The site on this Lrp/AsnC family transcriptional regulator from Thiothrix sp. posed a mixed chemical problem. A strand edge offered backbone groups in need of hydrogen-bond partners, while the surface beside it was hydrophobic and rimmed with charges. The binder, a 65-residue miniprotein, had to suit both at once. All structures here were computed, and the outcomes reflect predictions rather than measured affinities.

Target sequence: MKQARLDATDIRILRIMQSSPELNIHEIGERVGLSHTPCWRRLRRLRDSGVVCGRVWLLDPEQVGLDVTIFVSVRLKSHTSELLESFEQATLDIPEILQCYSMSGEFDYLLRVVVASEIKRTTCLPI

Starting binder: MDWKERERALALLLLQRFFRKAGSIIKLLDEEELKIEDDDEEIEALKFVYETDNGILFIVYVIRN

Predicted complex (target, then binder):
Amino acid sequence: MKQARLDATDIRILRIMQSSPELNIHEIGERVGLSHTPCWRRLRRLRDSGVVCGRVWLLDPEQVGLDVTIFVSVRLKSHTSELLESFEQATLDIPEILQCYSMSGEFDYLLRVVVASEIKRTTCLPI
Amino acid sequence: MDWKERERALALLLLQRFFRKAGSIIKLLDEEELKIEDDDEEIEALKFVYETDNGILFIVYVIRN
């Protein structure tokens, strides 16, 4: 039986990573009673197993010039798995989409999007 | 540029980002000016209805503070 198994030390490491993300491996190890190498091995295993799936920086949209809010209601004409997966993947690739809500009723999704009001910057880029 | 033209361009640019990898064609089906109450005032908003050739309907509301 293959399952990810977290011991008490793993749990403490994960809590430290969530609360104090600036700490290096040595500093994490000191808090959980490990030297650098055994701490590094645990952190690598936690990342390789997918328990640690990523890190993000949280930004204030207004302070970075994203002063226009757009709400988008989306209805898919069909609910094939190909269309659903393609749509959801596209939302992950667009950083201006802050939130995507799955809906019940007439529409399938509601998106909250922030953009800058200055269009000339985007029209100058051929990409 | 008229603010309505700017907001239409912003909505279109956003939707085009959805479909760069999908290769979809986006058609504007409808456009409507709306008034929305926000606390102590009415705010003008624009509603755009777009449809893609792969079967996605977007109803886009643009509101500016």
């Amino acid at each position: 039986m293959k399952q990810a198994r977290l011991d008490a030390t793993d749990i403490r490491i994960l809590r430290i990573m969530q609360s104090s993300p600036e700490l290096n491996i040595h500093e994490i190890g000191e808090r959980v009673g490990l030297s650098h190498t055994p701490c590094w091995r645990r952190l690598r295993r936690l990342r390789d197993s997918g328990v640690v799936c990523g890190r993000v920086w949280l930004l204030d949209p207004e302070q970075v010039g994203l002063d226009v809010t757009i709400f988008v209601s989306v209805r898919l004409k069909s609910h094939t798995s190909e269309l659903l997966e393609s749509f959801e993947q596209a939302t992950l690739d667009i950083p201006e989409i802050l939130q995507c809500y799955s809906m019940s009723g007439e529409f399938d999704y509601l998106l909250r999007v922030v953009v800058a009001s200055e269009i000339k910057r985007t029209t100058c880029l051929p990409i | 540029m008229d603010w309505k033209e700017r907001e239409r361009a912003l909505a279109l640019l956003l939707l085009q980002r959805f479909f760069r990898k999908a290769g979809s064609i986006i058609k504007l089906l409808d456009e409507e000016e709306l008034k929305i109450e926000d606390d102590d005032e009415e705010i003008e908003a624009l509603k755009f209805v777009y449809e893609t050739d792969n079967g996605i309907l977007f109803i886009v509301y643009v509101i500016r503070n």

In the starting model, the binder's third strand paired with the target strand running from Thr69 to Arg75. From the binder's first helix, Leu10, Leu14 and Phe18 covered the neighboring hydrophobic surface, and Arg17 formed a salt bridge with target Glu96. At each step a script edited the parent, meaning the best design so far, and the result was compared with that parent.

## Step 1: Position 18

Phe18→Leu, in the first helix, ranked higher and was carried forward. The phenylalanine had lain against target Phe87, Thr91, Ile94, Ile97 and Leu111, whereas leucine kept only Thr91 and Ile94. Binder Ile63 gained contact with target Thr69, while binder Glu51 and Gly55 lost their bonds to target Lys77. The smaller side chain may have let the helix settle more comfortably, although the contacts alone did not explain the gain.

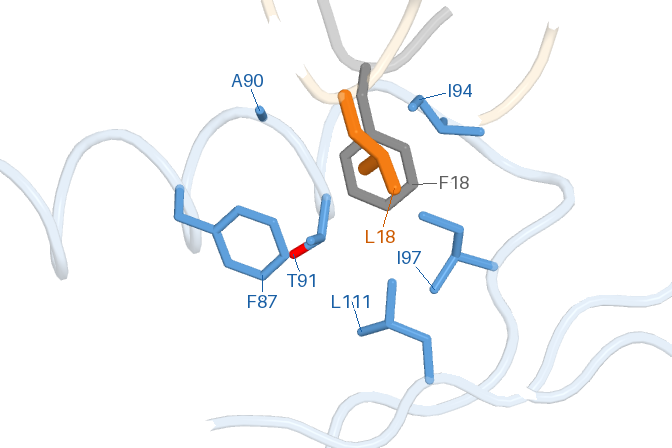
Phe18→Leu near target Phe87, Thr91 and Ile94, with the old side chain in gray, the new one in orange and target residues in blue. Here and below, any dashes link polar atoms that lie close in one sampled model; the text counts only contacts that most of the models share.

## Step 2: Position 13

Leu13→Arg, also in the first helix, ranked better and became part of the parent. Neither side chain held a lasting contact with the target. A charged residue generally suits an exposed position better than leucine does, but no interface contact accounted for the result.

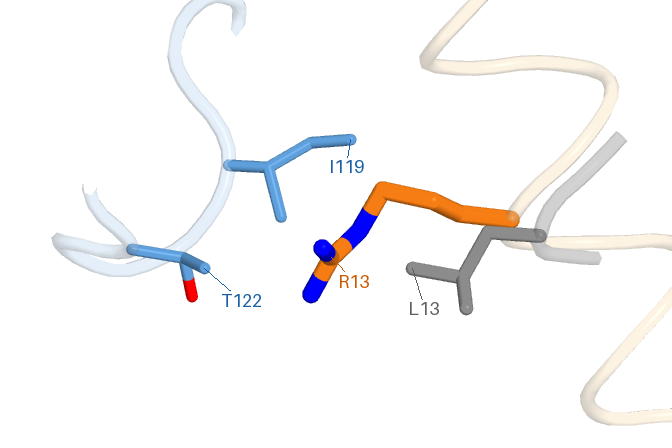
Leu13→Arg with target Ile119 and Thr122.

## Step 3: Position 54

Asn54→Gln left the ranking essentially unchanged and was not kept. In the loop before the third strand, both amides only grazed target Lys77, so the extra length brought no new interaction.

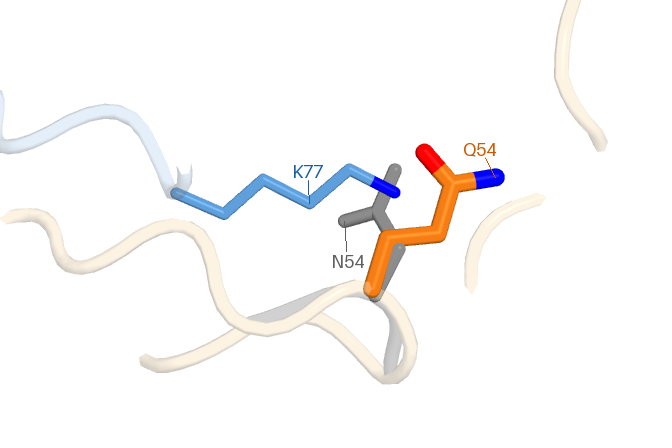
Asn54→Gln beside target Lys77.

## Step 4: Positions 18 and 57

Leu18→Val/Leu57→Thr ranked lower, and the parent stood. Valine in the helix still reached target Ile94. Threonine in the third strand kept the backbone hydrogen bond to target Arg75 but lost leucine's side-chain contacts with Arg75 and Phe107. Binder Arg13 also came near the like charge of target Arg121. Lost packing was a plausible cause, though neither edit was tested alone.

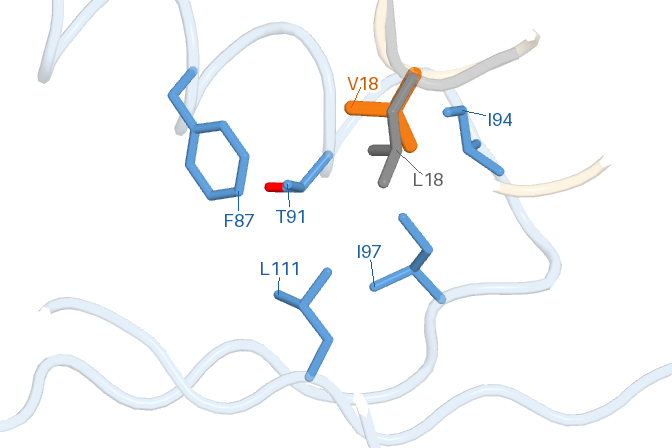
Leu18→Val with target Phe87, Thr91, Ile94, Ile97 and Leu111.

## Step 5: Position 40

With Asp40→Gly, the design ranked about level with the parent, which was retained. This loop position lay away from the target, and neither removing its charge nor loosening its backbone appeared to matter.

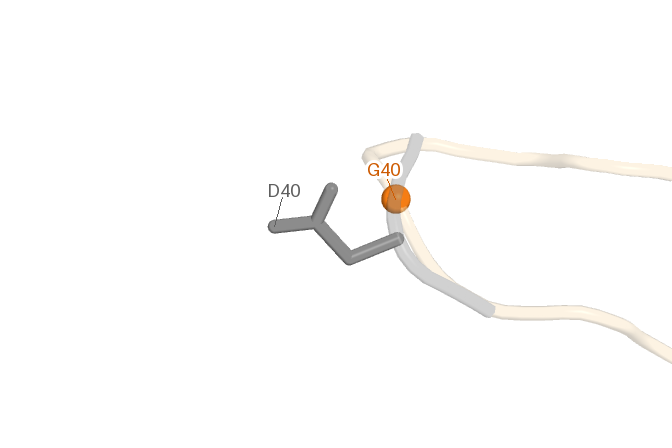
Asp40→Gly, with no target residue close enough to draw.

## Step 6: Positions 6 and 45

Arg6→Glu/Ala45→Val was expected to help, and both edits entered the parent. Arginine, early in the first helix, had made no persistent target contact. Glutamate rested against target Ser117 and Glu118 and hydrogen-bonded to the Glu118 backbone, despite the nearby like charge. Position 45, in the second strand, stayed out of the interface. Binder Asn65 gained a backbone bond to target Asp67, while binder Ile63 left Thr69. The new hydrogen bonds could have contributed, but so could valine's preference for strands.

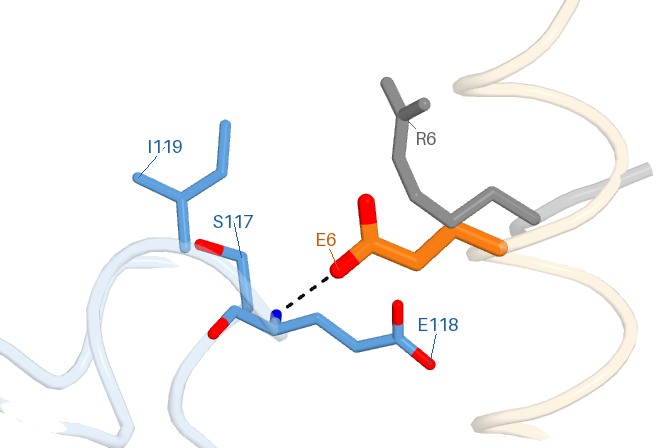
Arg6→Glu near target Ser117, Glu118 and Ile119.

## Step 7: Position 1

Met1→Asp made no appreciable difference and was dropped. The binder's first residue did not engage the target in either form. Binder Leu18 lost a contact with target Ala90, at no evident cost.

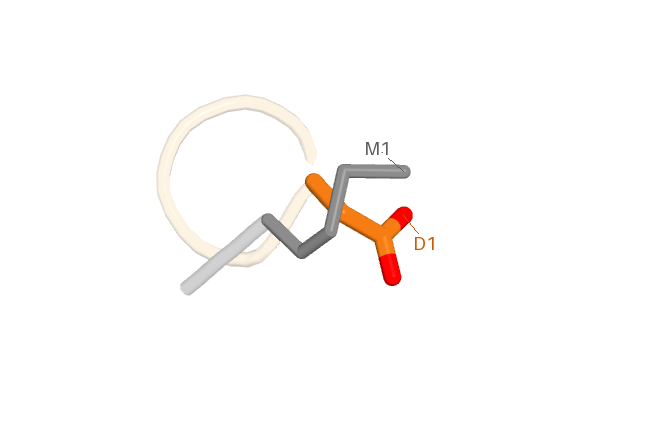
Met1→Asp, with no target residue within drawing range.

## Step 8: Position 61

Tyr61→Leu, in the third strand, ranked worse and was discarded. Tyrosine had both hydrogen-bonded to target Phe71 through its backbone and leaned against it with its ring. Leucine preserved only the backbone bond, and binder Leu18 again lost Ala90. The broad aromatic face probably covered Phe71 in a way that a branched aliphatic side chain could not.

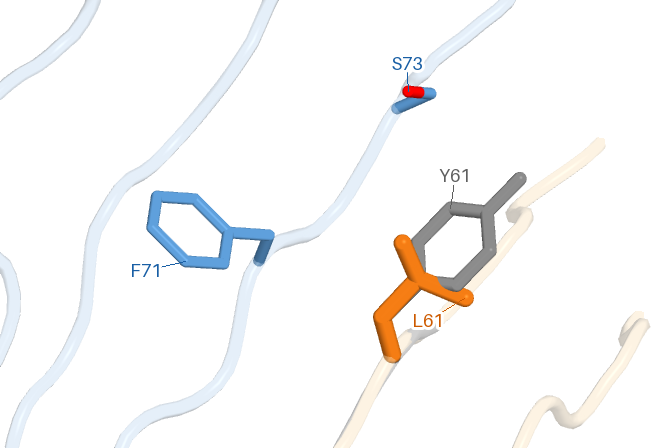
Tyr61→Leu with target Phe71 and Ser73.

## Step 9: Position 7

Glu7→Asn neither raised nor lowered the ranking noticeably, so the parent stayed. Glutamate in the first helix had been free of the target, and asparagine merely brushed target Val68. Binder Ile63 regained Thr69 as binder Asn65 lost its backbone bond to Asp67, perhaps an even trade.

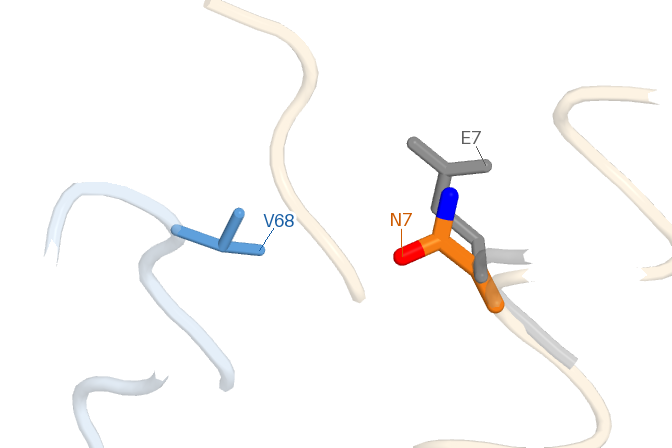
Glu7→Asn near target Val68.

## Step 10: Position 60

Val60→Ala ranked much like the parent and was not adopted. Valine in the third strand had sat against target Val72, whereas alanine only skimmed Ile70, Phe71 and Val72. The binder shifted, bringing its Trp3, Glu7 and Leu10 onto target Ile119 and parting its Glu6 from Glu118. The new packing may have offset the losses.

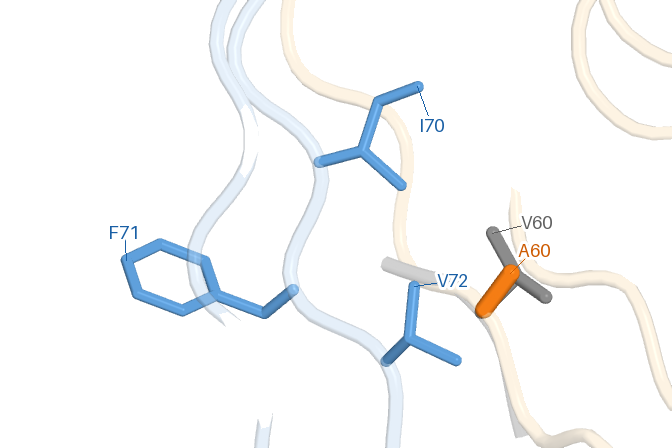
Val60→Ala with target Ile70, Phe71 and Val72.

## Step 11: Position 22

For Ala22→Leu, in the first helix, the ranking held steady and the edit was set aside. Leucine reached target Phe87, which alanine had not, but binder Phe19 lost its own contact there. Binder Lys21 gained contact with target Ala90 and a salt bridge to Asp93. One hydrophobic partner for Phe87 seemed simply to have replaced another.

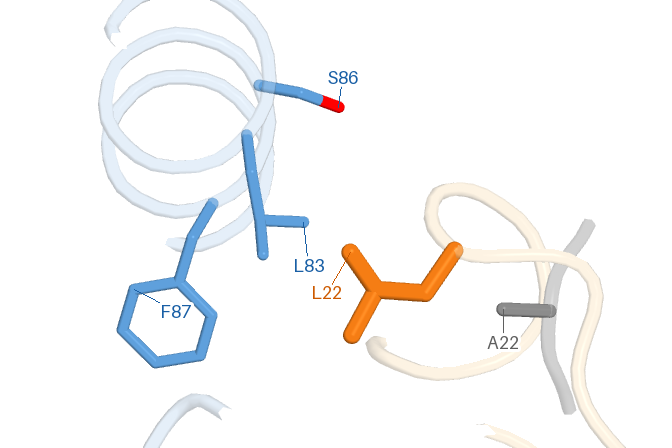
Ala22→Leu near target Leu83, Ser86 and Phe87, with the old binder laid onto the new pose.

## Step 12: Positions 61 and 64

Tyr61→Leu/Arg64→Asn ranked far lower and was rejected. Side-chain contact with target Phe71 disappeared, as did binder Leu18's contact with Ala90. At the end of the third strand, arginine had lightly touched target Asp67, Val68 and Ser117, and asparagine no longer reached Ser117. The drop exceeded that for Leu61 alone, suggesting that arginine's length or charge was useful near acidic Asp67.

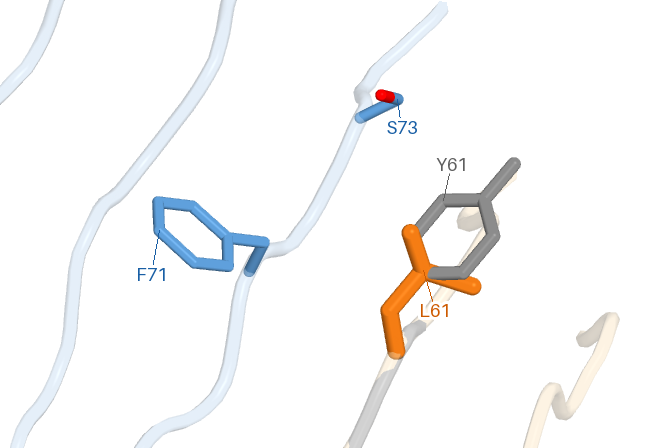
Tyr61→Leu, one edit of the pair, with target Phe71 and Ser73.

## Step 13: Positions 57 and 61

Leu57→Arg/Tyr61→Leu was expected to hurt greatly and was not kept. Both strand positions retained their backbone bonds but lost their side-chain contacts, with target Arg75 and Phe71 respectively. Since Leu61 alone had cost less, Arg57 apparently added harm, plausibly by replacing a hydrophobic contact with a positive charge beside Arg75.

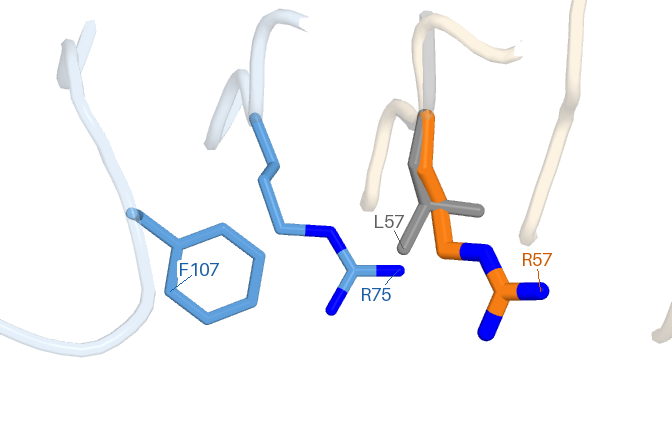
Leu57→Arg near target Arg75 and Phe107.

## Step 14: Positions 22 and 61

Ala22→Leu/Tyr61→Leu ranked below the parent, which remained in place. This time Leu22 met target Ser86, while binder Phe19 again lost Phe87 and binder Asn65 settled against Asp67. The ring contact with target Phe71 was gone. Given the separate tests of these edits, losing the tyrosine was the likelier cause.

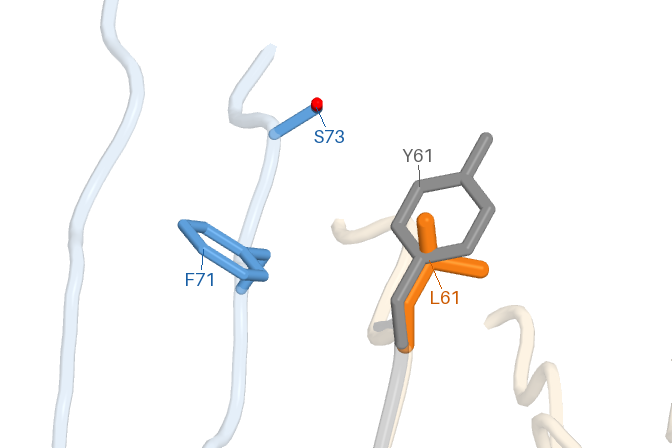
Tyr61→Leu, made alongside Ala22→Leu, with target Phe71 and Ser73.

## Step 15: Positions 58 and 61

Phe58→Met/Tyr61→Leu ranked much worse and went no further. In the parent's third strand, Phe58 had contacted target Val72 and Val74, and Tyr61 had covered Phe71. The variant could not be placed reliably on the target, so its contacts were unknown. Removing both rings together may have left the strand too little support.

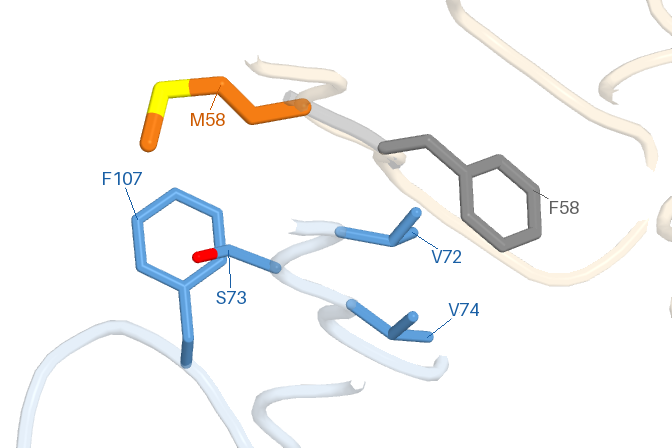
Phe58→Met with target Val72, Ser73, Val74 and Phe107.

## Step 16: Positions 10 and 59

A large fall in rank followed Leu10→Glu/Ile59→Leu, and the parent was kept. In the helix, glutamate gave up leucine's contact with target Val68 for a salt bridge to Arg121, and binder Glu6 lost its hydrogen bond to Glu118. In the strand, Leu59 preserved isoleucine's backbone bond to target Ser73 and its contact with Phe107. A charge at a hydrophobic position was the more obvious suspect, but the edits were not separated.

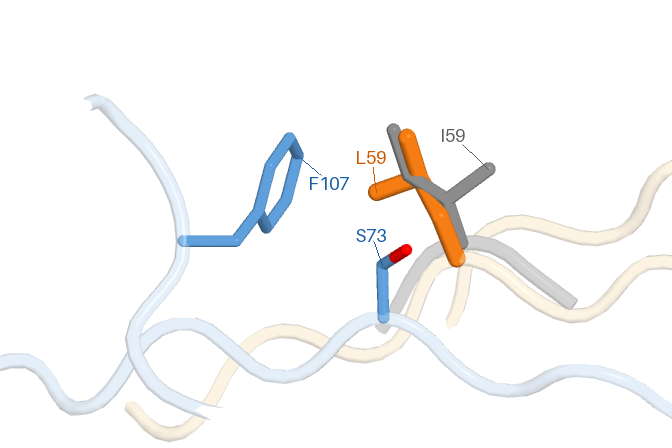
Ile59→Leu near target Ser73 and Phe107.

## Step 17: Positions 54 and 57

Asn54→Pro/Leu57→Gln ranked worse and was abandoned. Proline lost the loop's faint contact with target Lys77, although binder Gly55 gained a backbone bond to that residue. Glutamine kept the backbone bond to target Arg75 without leucine's side-chain packing. This echoed the other polar replacements at position 57, though proline's rigidity could also have contributed.

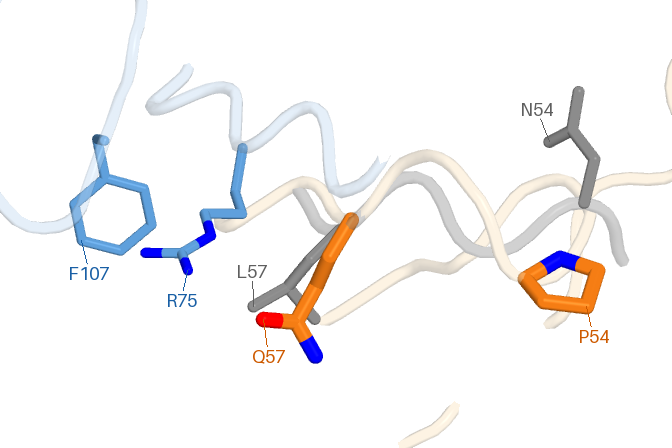
Leu57→Gln and Asn54→Pro, with target Arg75 and Phe107.

## Step 18: Positions 54 and 58

Asn54→Gln/Phe58→Met ranked higher, and both edits were kept. Glutamine, like asparagine, only grazed target Lys77. Methionine retained target Val74 but not Val72, and binder Asn65 gained a hydrogen bond to target Thr69. Gln54 alone had been neutral, which pointed to Met58 or the combination. Flexible methionine may have helped the strand seat, provided Tyr61 was present; with Leu61 it had accompanied a steep drop.

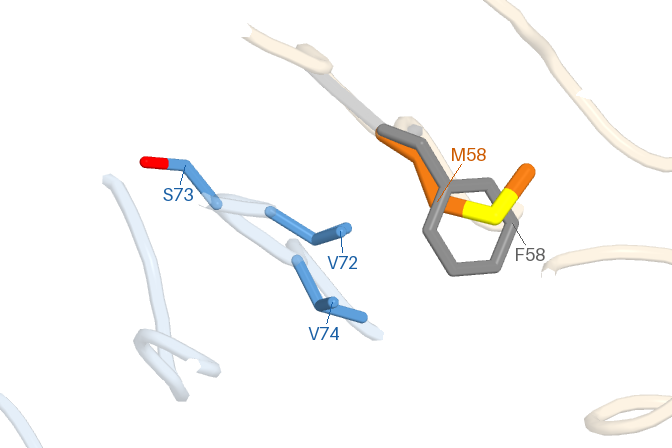
Phe58→Met with target Val72, Ser73 and Val74.

## The resulting design

Step 18 gave the best design overall, carrying Arg6→Glu/Leu13→Arg/Phe18→Leu/Ala45→Val/Asn54→Gln/Phe58→Met. It ranked far above the start, and its interface was predicted with confidence.

Final binder: MDWKEEERALALRLLQRLFRKAGSIIKLLDEEELKIEDDDEEIEVLKFVYETDQGILMIVYVIRN

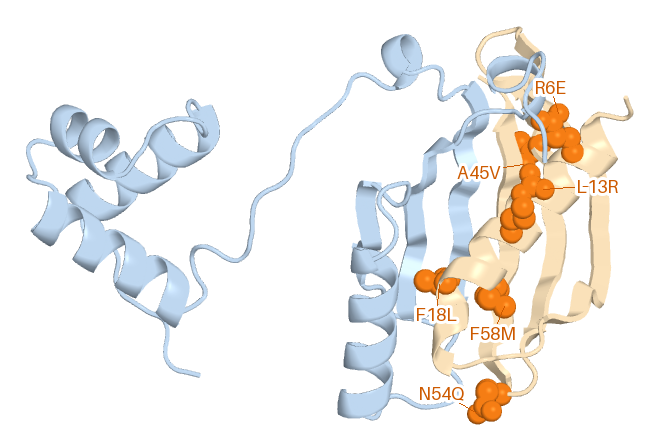
The final complex, with the target in pale blue, the binder in pale orange and side chains that differ from the start as orange spheres.

## What this target wants

The predictions favored a binder strand paired with the target's edge, through backbone bonds from binder positions 57, 59, 61, 63 and 65 to target Arg75, Ser73, Phe71, Thr69 and Asp67. Side chains mattered even where that pairing survived. The clearest preference was for tyrosine over leucine at 61, against target Phe71. Hydrophobic Leu57 and Ile59 met target Phe107, while Ile56, Met58, Val60 and Val62 lined up with target Leu76, Val74, Val72 and Ile70. Position 60 tolerated alanine with a shifted pose.

On the helix, the favored design placed Leu10 and Leu14 over target Val68, Val115, Ile70 and Val113, and used leucine rather than phenylalanine at 18, near Phe87 and Ile94. Polar residues worked the rim: binder Arg17 and Lys21 paired with target Glu96 and Asp93, Glu6 bonded to the Glu118 backbone, and Arg64 bonded to Ser117. Arginine also outranked leucine at 13, without a direct contact.

The predictions argued against giving up the ring at 61, especially together with the ring at 58. With less certainty, because these came in paired edits, they also disfavored polar or charged residues at 57, an acid at 10 and asparagine at 64.